# Designing a minibinder for a Haladaptatus ferritin-like domain-containing protein

Target sequence: MNIETLYDLFVHELRGMYYVETRLVDELPALADNAMVDSLDDTTPTEFIESVSDAFAEHATETESQVDRLDDVFETLPFQPDTREREVAALDGLLREVEQFDHIILNDALRNPFYLDAAAKVEQLEIKGYENLLQLADALDLAGDATDPLEENLDEERDALSTLEDLSTGEQMESILGDLGDEDPIV

Starting binder: GLEEWLEEVFEEAKAINKRLKAELKEAIRSGASPEEIERIASQIRSLHAQWRAIFIAVKKALQ

Here is the predicted structure of the unmutated complex.
Amino acid sequence: MNIETLYDLFVHELRGMYYVETRLVDELPALADNAMVDSLDDTTPTEFIESVSDAFAEHATETESQVDRLDDVFETLPFQPDTREREVAALDGLLREVEQFDHIILNDALRNPFYLDAAAKVEQLEIKGYENLLQLADALDLAGDATDPLEENLDEERDALSTLEDLSTGEQMESILGDLGDEDPIV
Amino acid sequence: GLEEWLEEVFEEAKAINKRLKAELKEAIRSGASPEEIERIASQIRSLHAQWRAIFIAVKKALQ
């Protein structure tokens, strides 16, 4: 498929976002499951573990709705693409780094700090993707039935990022990082 | 029950983890071979993977 028109670019980016959201429908519950596991290495507060896991699980539910809204956007298009998914290497790379981390960490206290950072990077990729889609949609004069679902998804991604940032910069995280920073850098 | 069993597994896993971490630190301090260090590290990673799998499976069963 070639990209010649602004419409072609919009569909290309929409298919990319559809891939991202459909991939995350499964990945976010997996992150929630791993985030809730009690640490073998220290006593991370239960409240923090639960808050991180809940953030991932809640966003997984939102992501299912976001896929449905993207389906609604596709239904507004005058020309349907052959497929609604286009692989996004940037997302695959971020998810691969999480998988690799799971195989090499020796200290479970590092897990949720790492997960929060990785999830925030994914949210930024999604936010930028929706902002770009809305800019293209505006230039194409697309109607509210196309743009409203995109705006709703963007608002949800911004709220999800805010939740992750609150967890990443809160007193509980500062305490966890402080304790870890006092340890010897042997491994 | 299942919750009590999980707690017993957790306590045992923590004890094994503590022992393996001590072995790893001693191996590094004493200049053990990279192969010996990796063998101990691999045991730690395997323990953590098994613990995560057990924990998740039990928590889903209790839902």
């Amino acid at each position: 498929m070639n990209i010649e028109t602004l419409y072609d670019l919009f569909v290309h980016e929409l298919r990319g976002m559809y891939y991202v959201e459909t991939r995350l429908v499964d990945e976010l519950p997996a992150l929630a499951d791993n985030a809730m596991v009690d640490s073998l290495d220290d006593t991370t507060p239960t409240e923090f573990i639960e808050s991180v896991s809940d953030a991932f699980a809640e966003h997984a539910t939102e992501t299912e709705s976001q896929v449905d809204r993207l389906d609604d956007v596709f239904e507004t298009l005058p020309f349907q693409p052959d497929t609604r998914e286009r692989e996004v290497a940037a997302l695959d790379g971020l998810l691969r780094e999480v998988e690799q981390f799971d195989h090499i960490i020796l200290n479970d206290a590092l897990r949720n700090p790492f997960y929060l950072d990785a999830a925030a990077k994914v949210e930024q990729l999604e936010i930028k993707g929706y902002e770009n889609l809305l800019q293209l949609a505006d230039a194409l004069d697309l109607a509210g039935d196309a743009t409203d679902p995109l705006e709703e998804n963007l608002d949800e991604e911004r709220d999800a990022l805010s939740t992750l940032e609150d967890l990443s910069t809160g007193e509980q995280m500062e305490s966890i990082l402080g304790d870890l920073g006092d340890e010897d850098p042997i491994v | 029950g299942l919750e009590e069993w999980l707690e017993e597994v957790f306590e045992e896993a923590k004890a094994i983890n503590k022992r393996l971490k001590a072995e790893l630190k001693e191996a590094i301090r004493s200049g053990a071979s990279p192969e010996e260090i990796e063998r101990i590290a691999s045991q730690i990673r395997s323990l953590h993977a098994q613990w995560r799998a057990i924990f998740i499976a039990v928590k889903k069963a209790l839902q």

Every structure and outcome here is computed; none comes from a binding measurement.

## Candidate 1

Q: Binder K25, in helix 1, rests against target I186. Is K25E a predicted gain or loss for binding?

A: Seemingly neither; a wash. E25 only grazes target I186, so that contact probably matters little here. The starting binder remains the baseline.

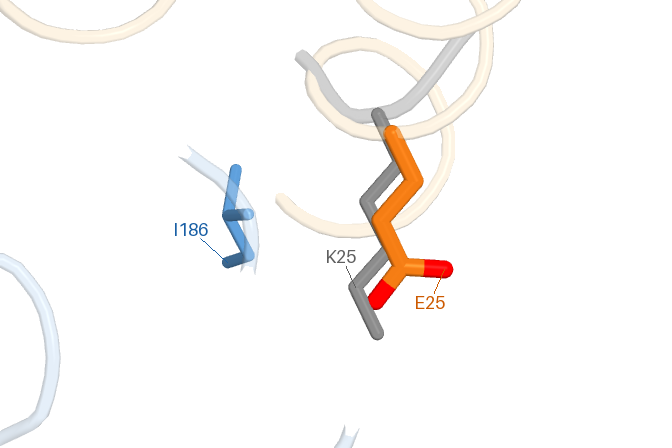
K25E beside target I186, with the old side chain gray, the new one orange and target residues blue. Each close-up shows one of several predicted models, with close polar atoms joined by dashes; the description keeps to bonds found in a majority of the models.

## Candidate 2

Q: In helix 2, H48 touches target L40 and D108, while F55 touches target M36, V37 and D38. Is H48Y+F55H a predicted upgrade?

A: Yes, and it becomes the baseline. Y48 nestles against target L40, D41 and I105 through D108, hydrogen-bonding to D41 and the backbone of L106, N107 and D108. H55 leaves target M36 but hydrogen-bonds to D38's backbone. Either ring's new bonds could help.

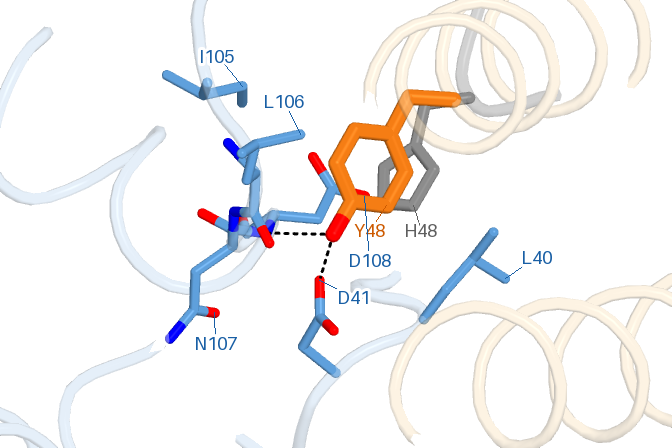
H48Y with target L40, D41 and I105 through D108.

## Candidate 3

Q: F10 lies against target D38 and L40, I28 meets target I186, and Q50 has no steady partner. Does F10Y+I28V+Q50E impair predicted binding?

A: Not at all; it's enhanced, and all three replacements join the baseline. Y10 keeps the ring contacts and hydrogen-bonds to target S39's backbone. V28 skims target I186 and V187, while E50 remains unengaged. The added bond is a plausible but unisolated cause.

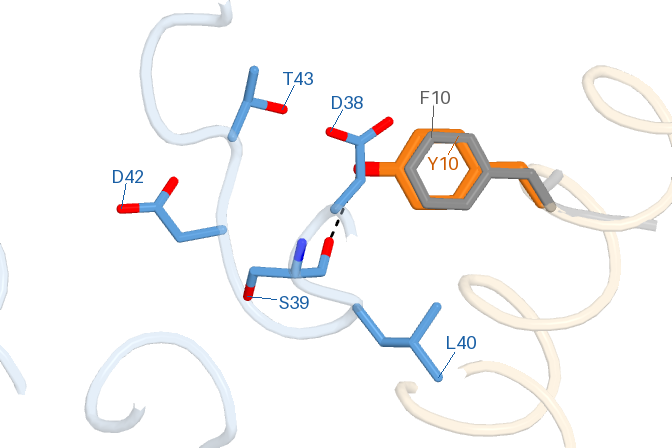
F10Y with target D38, S39, L40, D42 and T43.

## Candidate 4

Q: Y48 bridges target D41 and the loop around L106. Is Y48A a predicted gain or loss?

A: Seemingly a loss. Alanine scarcely reaches target L40 and forms none of those hydrogen bonds. Binder R45 gains contact with target L106, apparently too little to replace the ring and its hydroxyl.

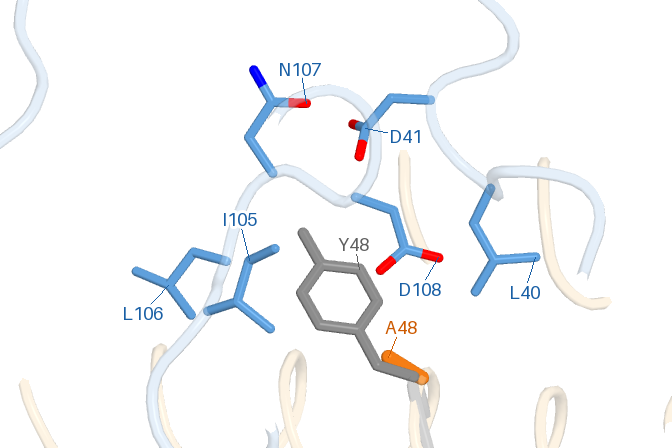
Y48A with target L40, D41 and I105 through D108.

## Candidate 5

Q: Y10 bonds to target S39, Y48 grips the target's L106 loop, and K60 forms a salt bridge with target D33. Is Y10F+Y48A+K60N a predicted upgrade?

A: No, a large downgrade. The binder shifts, leaving F10 on target L40, A48 on target V37 and N60 without a steady partner. Removing three polar anchors probably compounds the cost seen with Y48A alone.

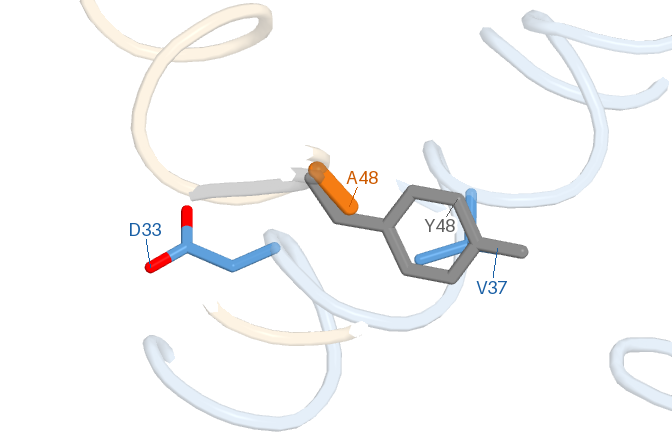
Y48A with target D33 and V37, the old binder overlaid on the new pose.

## Candidate 6

Q: In the current baseline, K25 only brushes target I186. Does K25E impair predicted binding?

A: No, it's enhanced, and E25 is carried forward. It still hardly touches target I186, so its own contacts don't explain the gain. Binder L24 and I37 now meet target V187, suggesting an indirect effect that depends on the surrounding sequence.

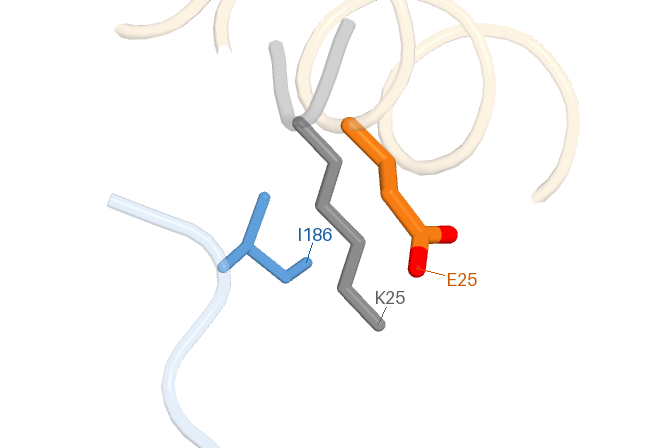
K25E beside target I186.

## Candidate 7

Q: Y48 sits between acidic target residues D41 and D108. Is Y48K a predicted gain or loss?

A: Seemingly a loss. Lysine forms salt bridges with both, but drops contact with target L40, I105 and N107. Binder contacts with target I186 and V187 also thin out. Matching charge apparently cannot replace tyrosine's fit.

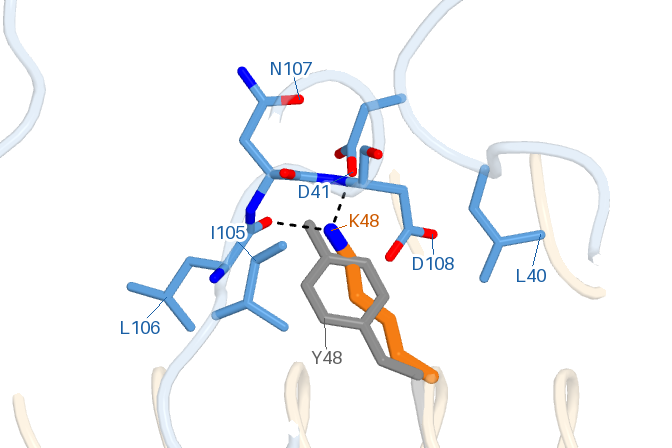
Y48K with target L40, D41 and I105 through D108.

## Candidate 8

Q: K14 leans on target L40, and Y48 spans target D41 and the L106 loop. Is K14N+Y48R a predicted upgrade?

A: No, a steep downgrade. N14 still touches target L40. R48 pairs with target D41 and D108 but keeps only the L106 backbone bond. Losing the ring probably hurts again, though K14N may contribute.

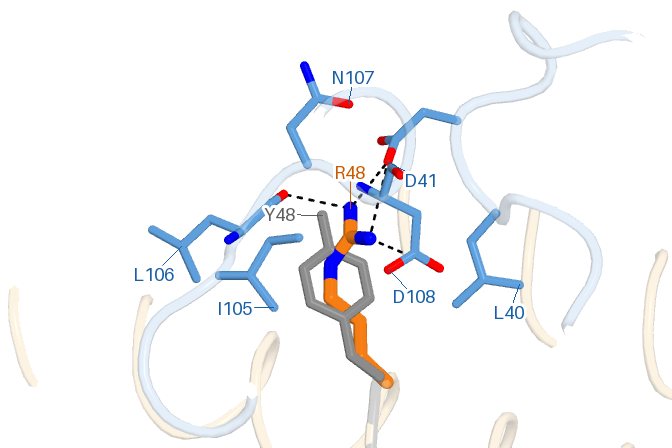
Y48R with target L40, D41 and I105 through D108.

## Candidate 9

Q: R52 touches target V37, D102 and the like-charged R111, while K60 pairs with target D33. Does R52V+K60G impair predicted binding?

A: Yes, severely, and no reliable pose emerges. Any relief from charge repulsion may be outweighed by shorter reach, a missing salt bridge or glycine's tendency to loosen helices.

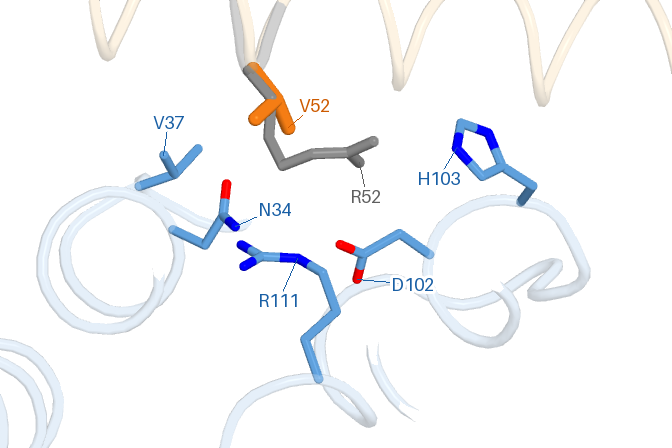
R52V overlaid on the earlier pose, with target N34, V37, D102, H103 and R111.

## Candidate 10

Q: N17, in helix 1, hydrogen-bonds to target D41 and L40's backbone. Is N17F a predicted gain or loss?

A: Seemingly a heavy loss. Phenylalanine touches both but bonds to neither, and binder K21 loses its links to target D41, L106 and I186. This spot appears to need a compact amide.

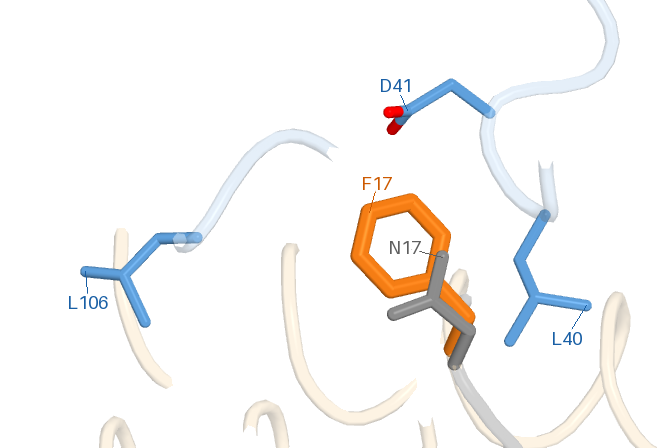
N17F with target L40, D41 and L106.

## Candidate 11

Q: N17 bonds to target L40 and D41, V28 meets target V187, and I44 rests on target L106. Is N17H+V28I+I44T a predicted upgrade?

A: No, a major downgrade, with no trustworthy pose. Histidine may miss the amide's bonding geometry, and threonine offers less hydrophobic surface, but the effects cannot be separated.

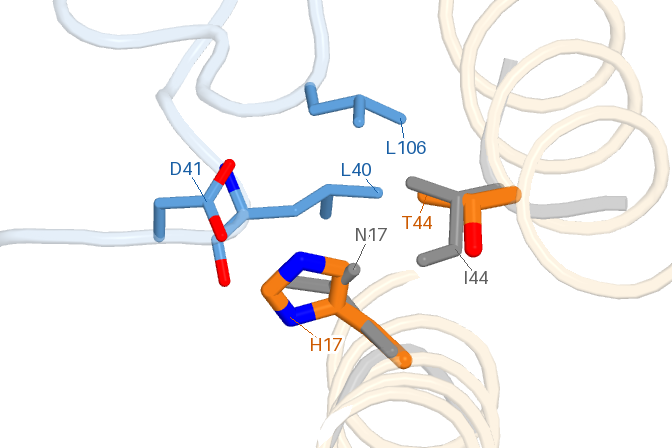
N17H and I44T overlaid on the earlier pose, with target L40, D41 and L106.

## Candidate 12

Q: Y10 covers target D38 and L40 and bonds to S39, while R52 reaches target V37, D102 and R111. Does Y10V+R52S impair predicted binding?

A: Yes, greatly, and the binder's placement becomes uncertain. Both replacements shorten interface side chains, plausibly leaving gaps.

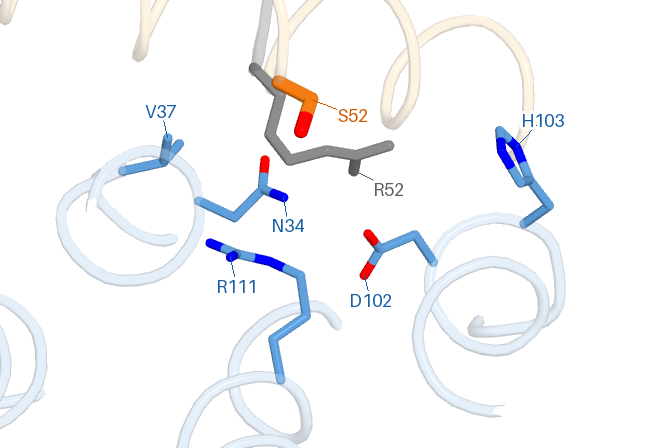
R52S overlaid on the earlier pose, with target N34, V37, D102, H103 and R111.

## Candidate 13

Q: N17 bonds to target L40 and D41, and A41 touches target L106. Is N17Y+A41M a predicted gain or loss?

A: Seemingly a large loss. M41 still meets target L106, but Y17 lacks asparagine's bonds, and binder K21 loses its salt bridge to target D41. The resemblance to N17F suggests the ring is disruptive.

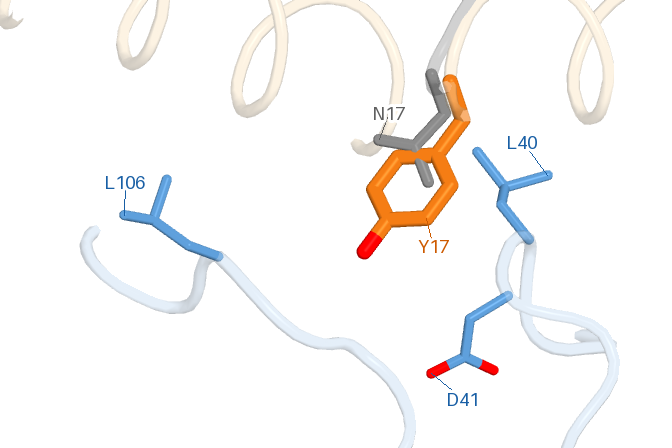
N17Y with target L40, D41 and L106.

## Candidate 14

Q: N17 and Y48 both bond to target D41, while I44 touches target L106. Is N17G+I44L+Y48A a predicted upgrade?

A: No, a sharp downgrade, without a dependable pose. Stripping two hydrogen-bonding side chains is the likely cause; leucine's part is unknown.

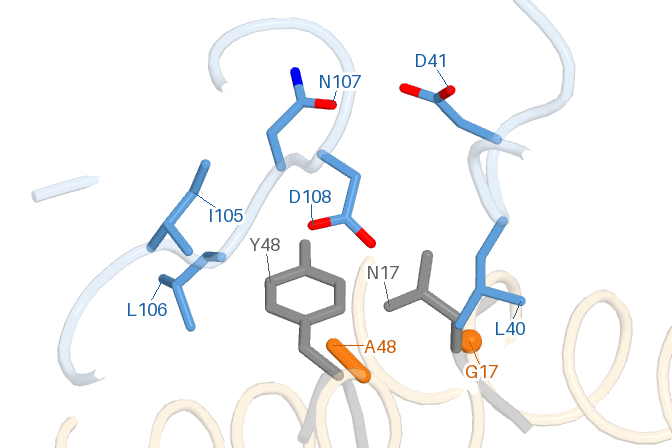
Y48A and N17G with target L40, D41 and I105 through D108.

## Candidate 15

Q: Y10 bonds to target S39, K21 engages target D41, L106 and I186, and E25 grazes target I186. Does Y10F+K21Q+E25Q impair predicted binding?

A: Yes, badly. F10 cannot bond to target S39, Q21 keeps only the target L106 backbone bond, and Q25 stays peripheral. Binder N17 also loses its bond to target D41, so a weakened polar network may be responsible.

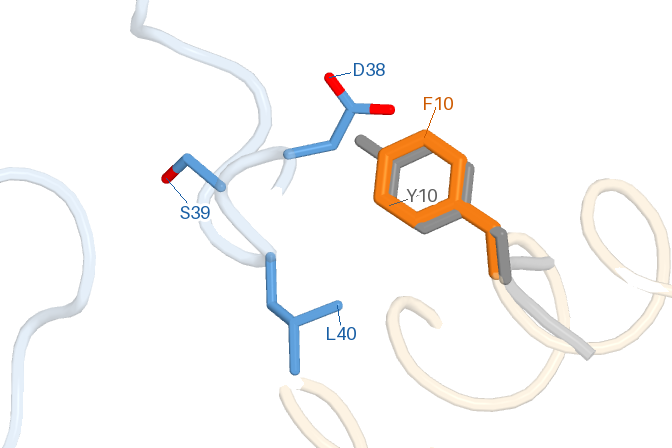
Y10F with target D38, S39 and L40.

## Candidate 16

Q: W51 covers target V37 and L40 and bonds to D38's backbone, while R52 touches target V37, D102 and R111. Is W51H+R52Q a predicted gain or loss?

A: Seemingly a big loss. H51 retains only target L40, and Q52 trades arginine's contacts for a bond to target N34. Binder H55's bond to target D38 also disappears. A looser hold on the target's V37 loop could explain it.

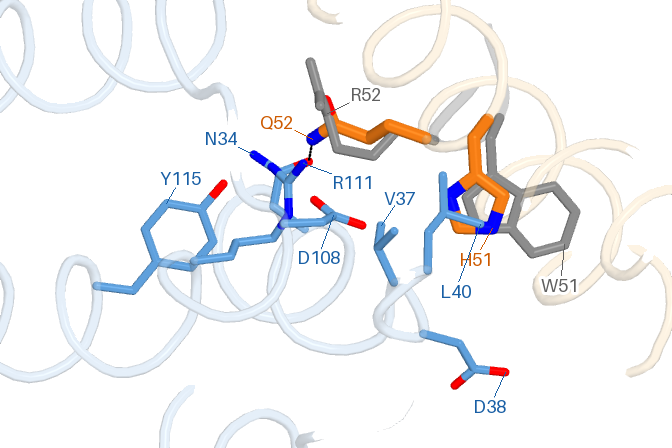
R52Q and W51H with target N34, V37, D38, L40, D108, R111 and Y115.

## Candidate 17

Q: K21 links target D41, L106 and I186, I37 touches target V187, and L47 touches target L40. Is K21Y+I37V+L47V a predicted upgrade?

A: No, a substantial downgrade, with no convincing pose. Tyrosine cannot form lysine's salt bridge and both valines offer less surface, so any of the three may contribute.

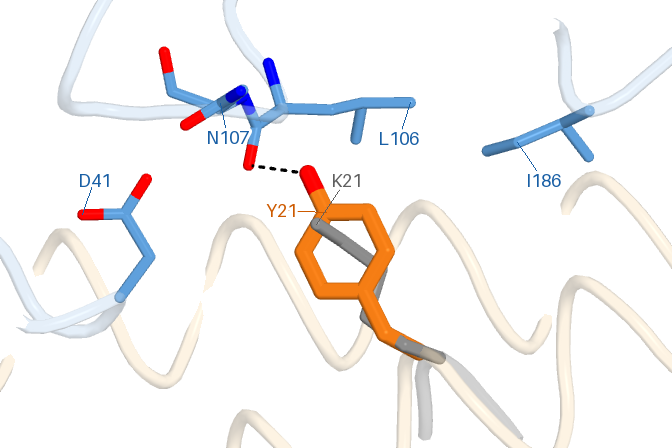
K21Y with target D41, L106, N107 and I186.

## What this target wants

The best design is candidate 6, carrying F10Y+K25E+I28V+H48Y+Q50E+F55H. It is predicted to bind far better than the start, with a confidently modelled interface.

Final binder: GLEEWLEEVYEEAKAINKRLKAELEEAVRSGASPEEIERIASQIRSLYAEWRAIHIAVKKALQ

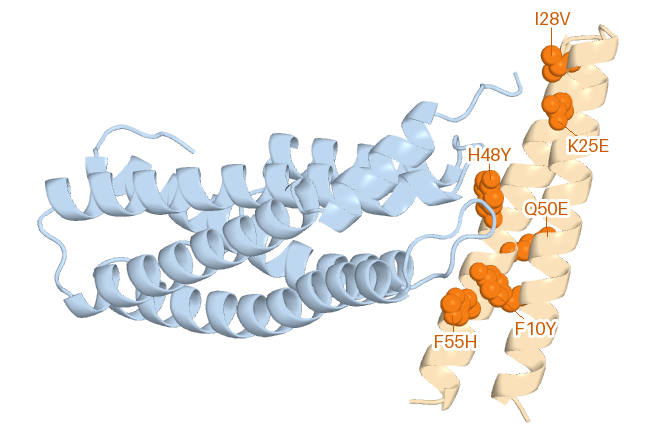
The final complex, with the target pale blue, the binder pale orange and side chains that differ from the start as orange spheres.

The predictions favor a binder that surrounds target L40 and hydrogen-bonds to the loops at V37–D41 and I104–N107. Single replacements give the clearest support to binder Y48, whose ring and hydroxyl span both loops, and N17, whose compact amide bonds to target L40 and D41. E25 helps indirectly, and only in the later background.

Combined replacements less directly favor positively charged K21 beside target D41, long R52 over target V37, and hydrogen-bonding rings at Y10, W51 and H55 along the target's D38–S39 backbone. The modelled interface also places binder L24, V28 and I37 against the target's hydrophobic tail, A41 and I44 against target L106, and K60 opposite target D33.

The predictions argue against rings at binder position 17, against trading Y48 for alanine or a positive charge, and against shortening several interface side chains together. Here, close fit and backbone hydrogen bonds appear to matter more than added salt bridges.